# Mutating a minibinder against a GntR family regulator

The target was a bacterial GntR family transcriptional regulator, possibly a single domain of it: MWEFNNEKPVYVQIMDEIKARIISGAYQAGQRIPSVRELAEEARVNPNTMQKALYETERQGLIFSMRTSGKYITNDENIISELKSDTAKTESEIFINKMIKLGFTKDEILTIISDTVHNM

The starting design was an 88-residue helical minibinder: DEEDEDEAEEGESEDQRAVRQQLRILRRFLRRARRGEPSVRKVRKQVEFYRKILEIAEAAGDEDLAPLIERLERLLRRLEAVLERLEQ

Predicted structure:
Amino acid sequence: MWEFNNEKPVYVQIMDEIKARIISGAYQAGQRIPSVRELAEEARVNPNTMQKALYETERQGLIFSMRTSGKYITNDENIISELKSDTAKTESEIFINKMIKLGFTKDEILTIISDTVHNM
Amino acid sequence: DEEDEDEAEEGESEDQRAVRQQLRILRRFLRRARRGEPSVRKVRKQVEFYRKILEIAEAAGDEDLAPLIERLERLLRRLEAVLERLEQ
Repeated sequence: MWEFNNEKPVYVQIMDEIKARIISGAYQAGQRIPSVRELAEEARVNPNTMQKALYETERQGLIFSMRTSGKYITNDENIISELKSDTAKTESEIFINKMIKLGFTKDEILTIISDTVHNM
Repeated sequence: DEEDEDEAEEGESEDQRAVRQQLRILRRFLRRARRGEPSVRKVRKQVEFYRKILEIAEAAGDEDLAPLIERLERLLRRLEAVLERLEQ
């Protein structure tokens, strides 16, 4: 499901969604993805915007193109692993900084995380 | 006298660039596989993927891809040999 807000350029949000699909496994390594036109229809965005998003995603090494066959998710598992690790690190830092602003110590944060994970 | 100065890097097609990128990735993966680093499952998936890429590149009918296809096929055979050893 494509959902967009006004806080970022649409093409950046498209890139974020593609990355989320790669991380979650909805797009698997080596998988063929839909064409620019198909994705633009699905997301209800201008094809030029989708093309920009896919071009930038390809520049980052997450997808590659074969002109007569379409676009594919990279099969370089190092790149996929780095994307996953970097995303997890970024989300963790955001969470920890918010907790510190609320006045929790690092030890309290660790305890809370451990308890929360355990109760899930 | 062969067109070895096909070094016109600006003349490289999108497909040539893509296959050359796949060759670099496969070469790096093959080194890791020979050291035993990836699991058998990962090696098998990479073999399946590169077999598919080889089919796609051959089906394109682009004679300029032929040298790259031959290199891809040679590296793929080496990865297949690694997989055979791992599955014994």

The site combined an exposed hydrophobic patch, formed by target strand residues Phe64, Met66 and Tyr72, with the polar loop residues Arg67, Asn75 and Asp76. The binder met it with helices 1 and 2. None of these binders was made or tested; all structures and outcomes were computed. Each variant was built from and compared with the reference, meaning the best design up to that point.

Variant 1. With Val19Leu + Gln22Met + Ile25Met + Tyr50Glu in place, the binder was predicted to fall far short of the starting design. Originally, binder Val19, Gln22 and Ile25 lay against target Met66, Phe64 and Asp76, respectively, while Tyr50 hydrogen-bonded to target Asn75. The variant had no reliable modelled pose, so the cause was uncertain, though a new negative charge near the target's acidic loop may have contributed.

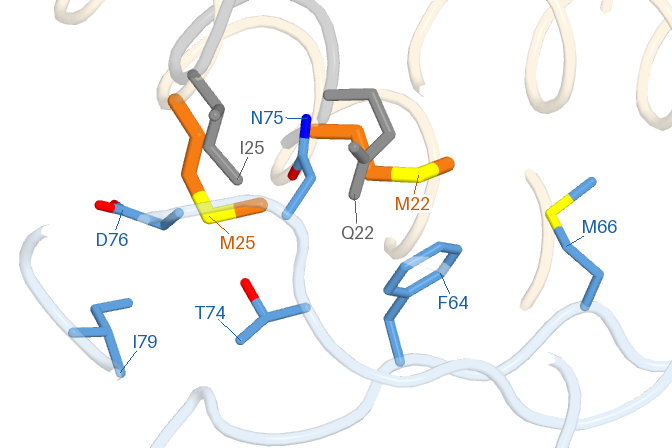
Gln22Met and Ile25Met near target Phe64, Asn75 and Asp76, with old side chains gray, new ones orange and target residues blue. Here and below, any dashes link polar atoms that lie close in one sampled model; the description keeps to bonds found in a majority of the models.

Variant 2. The predicted interaction between the target and the Arg28Met + Ile56Gln variant suffered badly. Binder Arg28 had formed a salt bridge with target Asp76, and Ile56 had rested on target Tyr72. No dependable pose emerged, perhaps because the mutations removed both a complementary charge and a nonpolar partner for an aromatic ring.

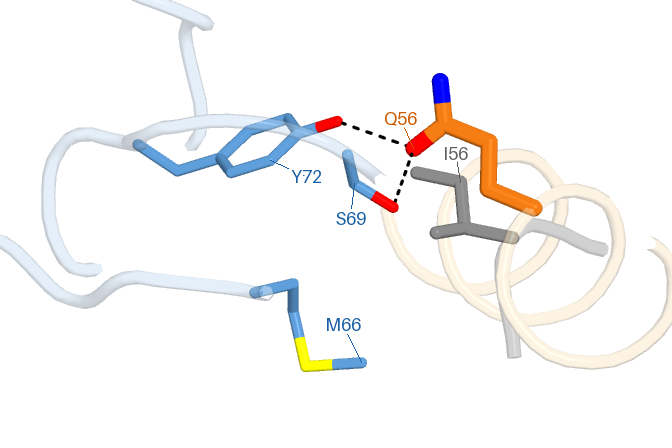
Ile56Gln beside target Met66, Ser69 and Tyr72.

Variant 3. The Asp15Phe + Gln22Tyr mutant looked, in the predictions, like a long step backward. Binder Asp15 had touched target Met66 and Arg67 and hydrogen-bonded to the latter's backbone, which a phenylalanine side chain cannot do. Tyrosine may also have crowded target Phe64, but the variant could not be placed well enough to tell.

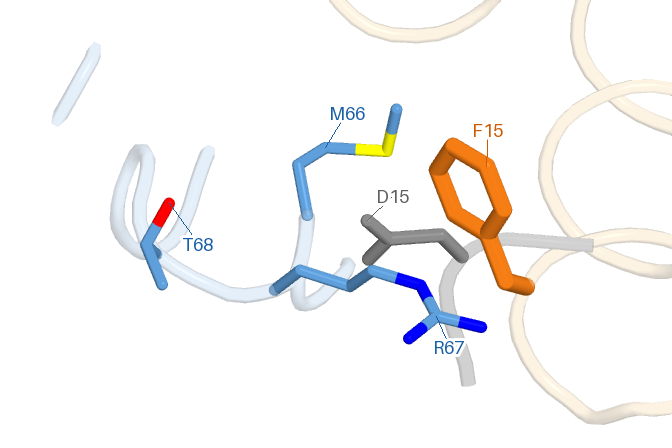
Asp15Phe beside target Met66, Arg67 and Thr68.

Variant 4. Phe49Arg + Ile56Met gave what was predicted to be a better binder, and it became the reference. On helix 2, Phe49 had contacted target Gly30, Phe64 and Asn75. Arg49 kept the Asn75 contact, lay against target Ala29, hydrogen-bonded to its backbone and formed a salt bridge with target Glu77. The longer, flexible Met56 reached target Met66 and Ser69 as well as Tyr72. Elsewhere, binder Gln22 gained a hydrogen bond to target Asn75, Gln46 and Tyr50 each lost one, and Arg28 lost its salt bridge. Either mutation could have driven the gain.

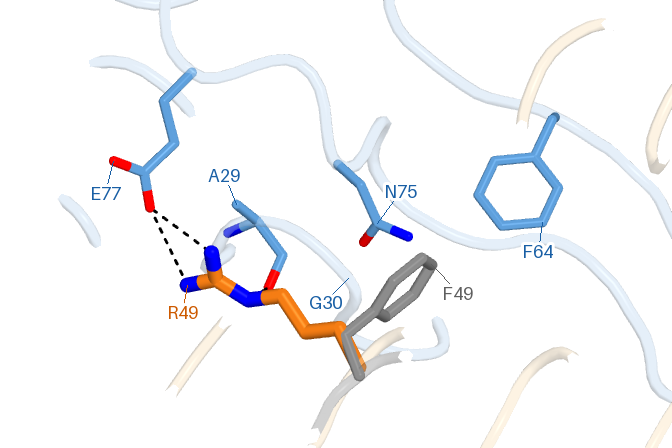
Phe49Arg among target Ala29, Phe64, Asn75 and Glu77.

Variant 5. With Glu14Leu + Asp15Glu + Ala18Leu + Ile25Leu, the binder was expected to bind far less avidly, and its pose was unresolved. Binder Glu14 had sat near target Glu58, Ile25 had touched target Asp76, and Ala18 had grazed target residues 64 to 66. Enlarging Ala18 may have crowded that strand, or lengthening Asp15 may have disrupted its bond to the target backbone.

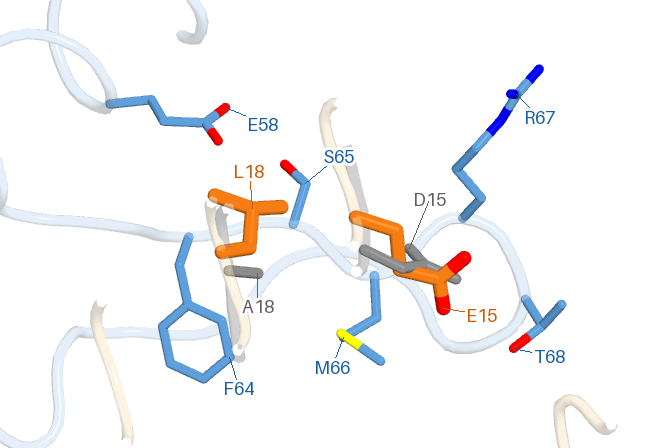
Asp15Glu and Ala18Leu, overlaid on the earlier pose, near target Phe64, Ser65, Met66 and Arg67.

Variant 6. With Val19Ile + Met56Phe in place, the binder greatly underperformed the reference in the predictions. Both original residues had touched target Met66. No trustworthy pose was found, but the extra bulk, including a rigid ring, plausibly fitted poorly around it.

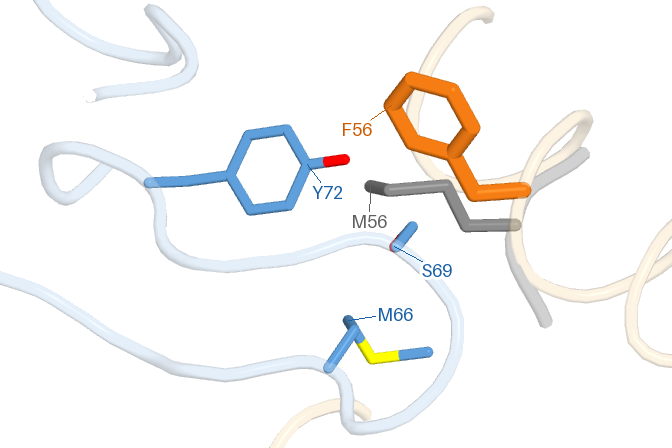
Met56Phe beside target Met66, Ser69 and Tyr72.

Variant 7. The modelled interaction between the target and the Glu5Ala + Glu14Ile + Tyr50Phe + Glu55Ala variant benefited, and all four mutations were carried forward. Ile14 removed a negative charge near target Glu58 and settled against target Ser65. Phe50 leaned on target Asn75, as Tyr50 had since losing its hydrogen bond, while positions 5 and 55 made no lasting contact. Binder Arg28 regained its salt bridge, and Lys42 came to rest against target Glu77. Reduced charge repulsion was a plausible explanation, although no mutation was tried alone.

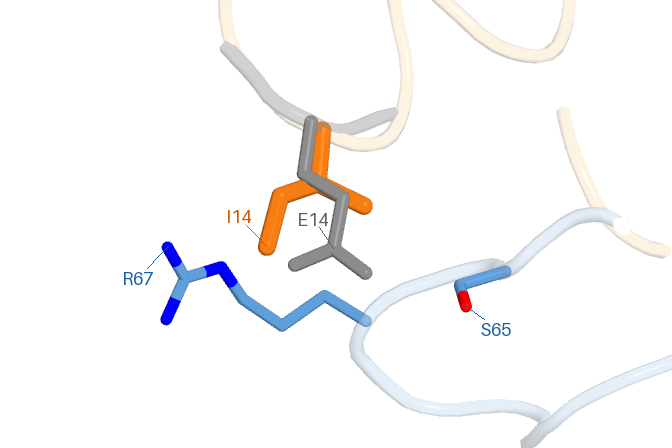
Glu14Ile near target Ser65 and Arg67.

Variant 8. The Val19Ile + Gln21Tyr + Gln22Trp + Met56Leu mutant looked like a major setback for predicted binding and lacked a credible pose. Binder Gln21 had skimmed target Phe64, while Gln22 lay on that ring and hydrogen-bonded to target Asn75. Two large aromatics may not have fitted there, and the mutations at 19 and 56 also reshaped the surface facing target Met66.

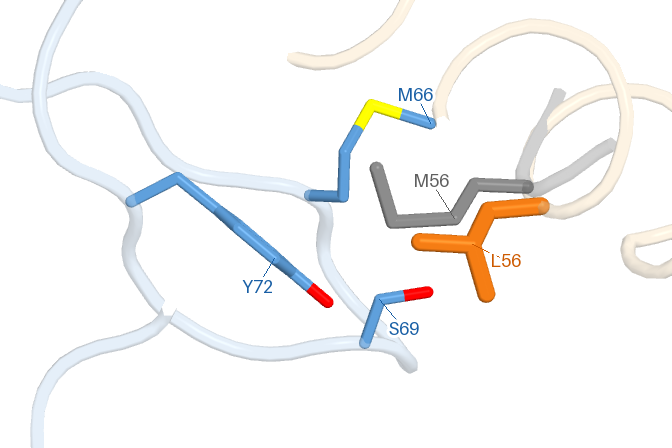
Met56Leu, overlaid on the earlier pose, beside target Met66, Ser69 and Tyr72.

Variant 9. Arg28Pro + Phe29Ile + Lys42Met + Met56Ile made a poorer predicted binder than the reference. Positions 28 and 42 lost their salt bridges to target Asp76 and Glu77, and Ile56 kept target Met66 and Tyr72 but missed Ser69. Position 29 stayed out of steady contact. Binder Val19 also left target Met66, and Gln46 lost its hydrogen bond to the backbone of target Asn75. Proline may additionally have distorted helix 1.

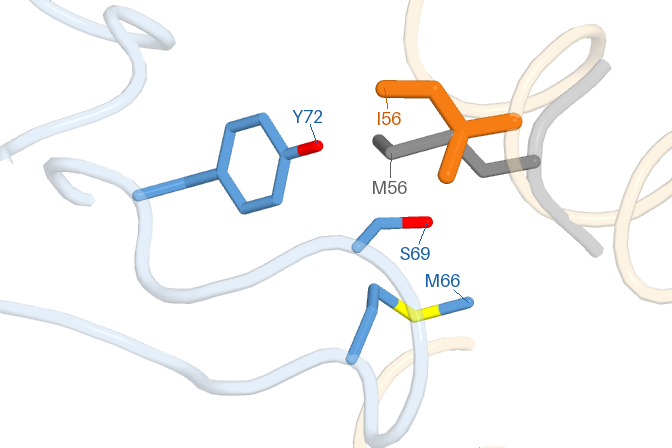
Met56Ile beside target Met66, Ser69 and Tyr72.

Variant 10. With Ile14Met + Ile25Leu + Arg49Lys + Ala57Asp, the binder was predicted to hold the target much less tightly, with no clear pose. The two isoleucines had contacted target Ser65, Asn75 and Asp76. Lysine kept Arg49's charge but perhaps could not span target Ala29 and Glu77, while Asp57 put a charge where alanine had brushed the target's nonpolar Met66.

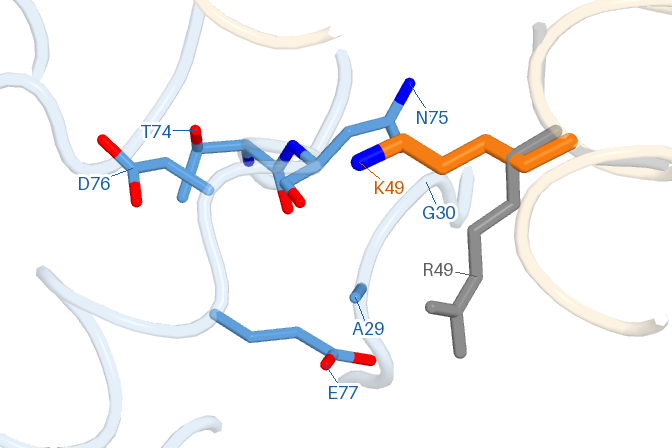
Arg49Lys, overlaid on the earlier pose, near target Ala29, Asn75 and Glu77.

Variant 11. With Ile53Phe in place, the binder was predicted to outperform the reference, and it took over that role. On helix 2, Ile53 had touched only target Phe64, whereas Phe53 reached Met66 too. Here the credit belonged to one mutation, probably because the ring covered more of the hydrophobic patch. The gain came despite binder Val19 losing contact with target Met66, and Lys42 with target Glu77.

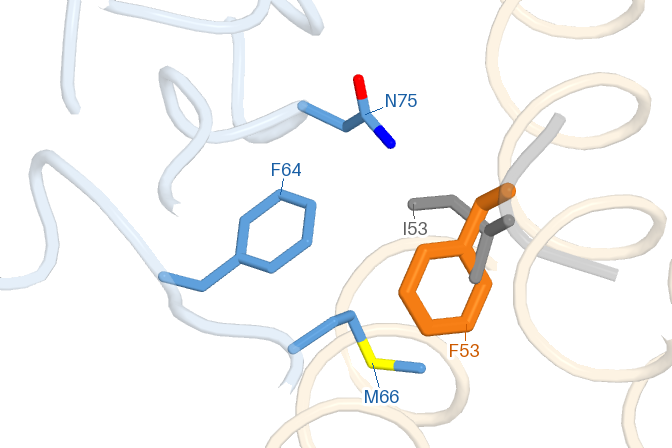
Ile53Phe near target Phe64, Met66 and Asn75.

Variant 12. The computed interaction between the target and the Asp15Leu + Gln46Lys + Ala57Val variant suffered severely. Binder Asp15 and Gln46 had hydrogen-bonded to the target backbone at Arg67 and Asn75. Both bonds may have been lost, and valine added bulk near target Met66, but the pose was too uncertain to confirm a cause.

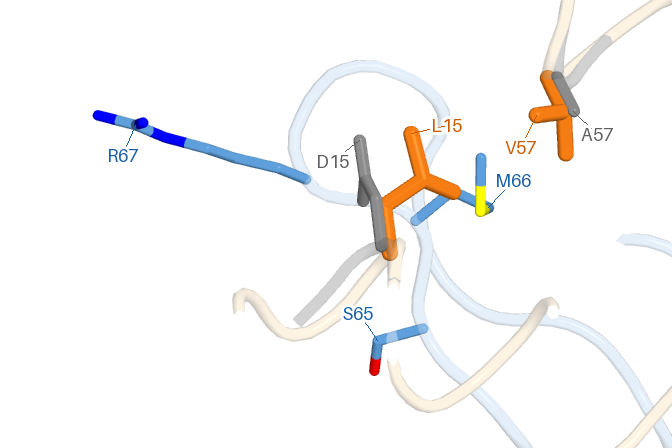
Asp15Leu and Ala57Val, overlaid on the earlier pose, near target Ser65, Met66 and Arg67.

Variant 13. The Asp15Tyr + Arg28His + Phe50Met mutant looked far worse in the predictions and could not be placed reliably. Binder Phe50 had only grazed target Asn75, so the more obvious suspects were the loss of Asp15's bond to the target backbone and of Arg28's salt bridge with target Asp76.

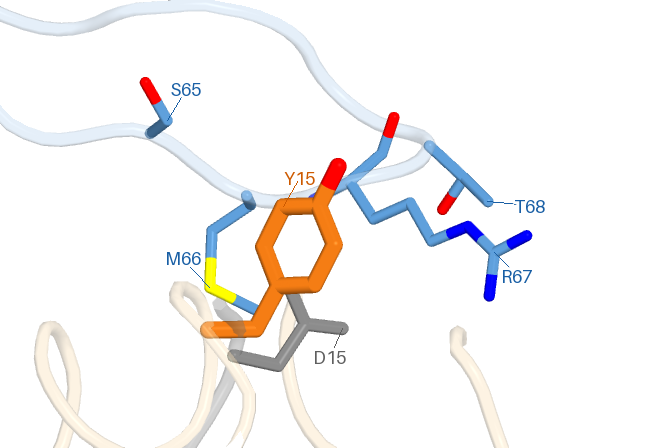
Asp15Tyr, overlaid on the earlier pose, near target Met66, Arg67 and Thr68.

Variant 14. Arg49Glu + Phe50Met + Met56Phe yielded a much poorer predicted binder, without a convincing pose. Glu49 put a negative charge where arginine had paired with target Glu77, which probably caused repulsion. Replacing Phe50 near target Asn75, or Met56 on the hydrophobic patch, could also have mattered.

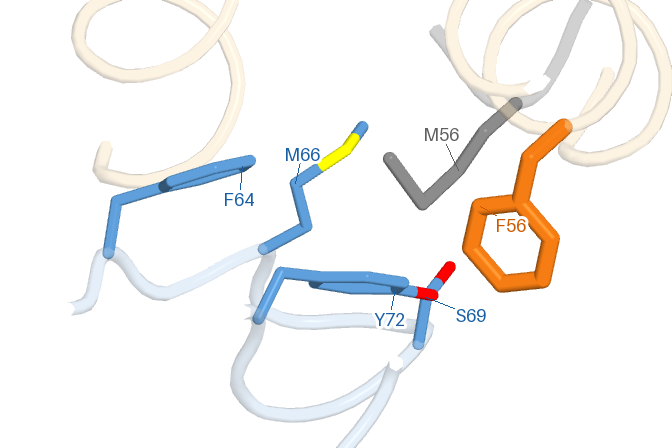
Met56Phe among target Phe64, Met66, Ser69 and Tyr72.

Variant 15. With Glu12Asp + Asp64Ser, the binder was expected to bind about as before, and the reference was kept. Neither binder position, one in a loop and one on helix 3, made steady contact with the target before or after.

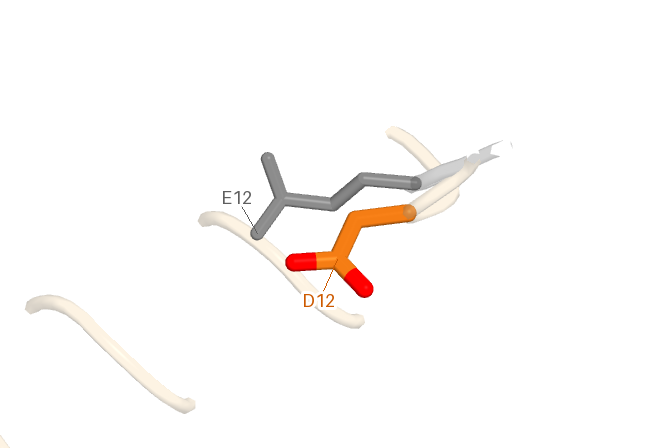
Glu12Asp, with no target residue close enough to draw.

Variant 16. With Lys52Ala + Arg71Lys + Arg78Glu in place, the binder outperformed the reference in the predictions, and the mutations were kept. Position 52 on helix 2 and positions 71 and 78 on helix 3 had no lasting target contacts in either design, so the contacts did not explain the gain.

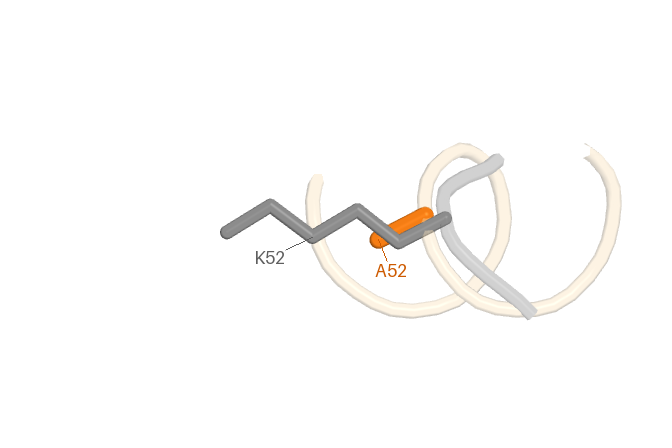
Lys52Ala, with no target residue near enough to show.

Variant 16 was the best design overall and was predicted to bind far better than the start. It combined the mutations of variants 4, 7, 11 and 16.

Its sequence was: DEEDADEAEEGESIDQRAVRQQLRILRRFLRRARRGEPSVRKVRKQVERFRAFLAMAEAAGDEDLAPLIEKLERLLRELEAVLERLEQ

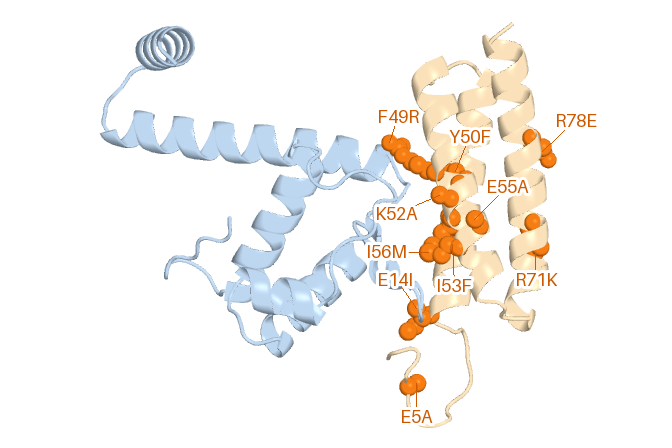
The whole final complex, with the target pale blue, the binder pale orange and side chains that differ from the start as orange spheres.

Against this target, the predictions favored nonpolar cover for the strands: an aromatic ring at binder position 53 over target Phe64 and Met66, a flexible methionine at 56 across target Met66, Ser69 and Tyr72, and isoleucine at 14 against target Ser65 and Met66. Only Phe53's benefit was isolated.

Around that patch, they favored matched polar partners. Binder Asp15 and Gln46 bonded to the target backbone at Arg67 and Asn75, and Gln22 linked target Phe64 and Asn75. Arginines at 28 and 49 paired with target Asp76 and Glu77, with binder Ile25 also resting on Asp76.

The predictions disfavored variants that replaced binder Asp15, Gln22 or Arg28, put acidic residues at 49, 50 or 57, or put glutamine, leucine or phenylalanine at 56. Each of these changes came with other mutations, so none was shown to be harmful alone.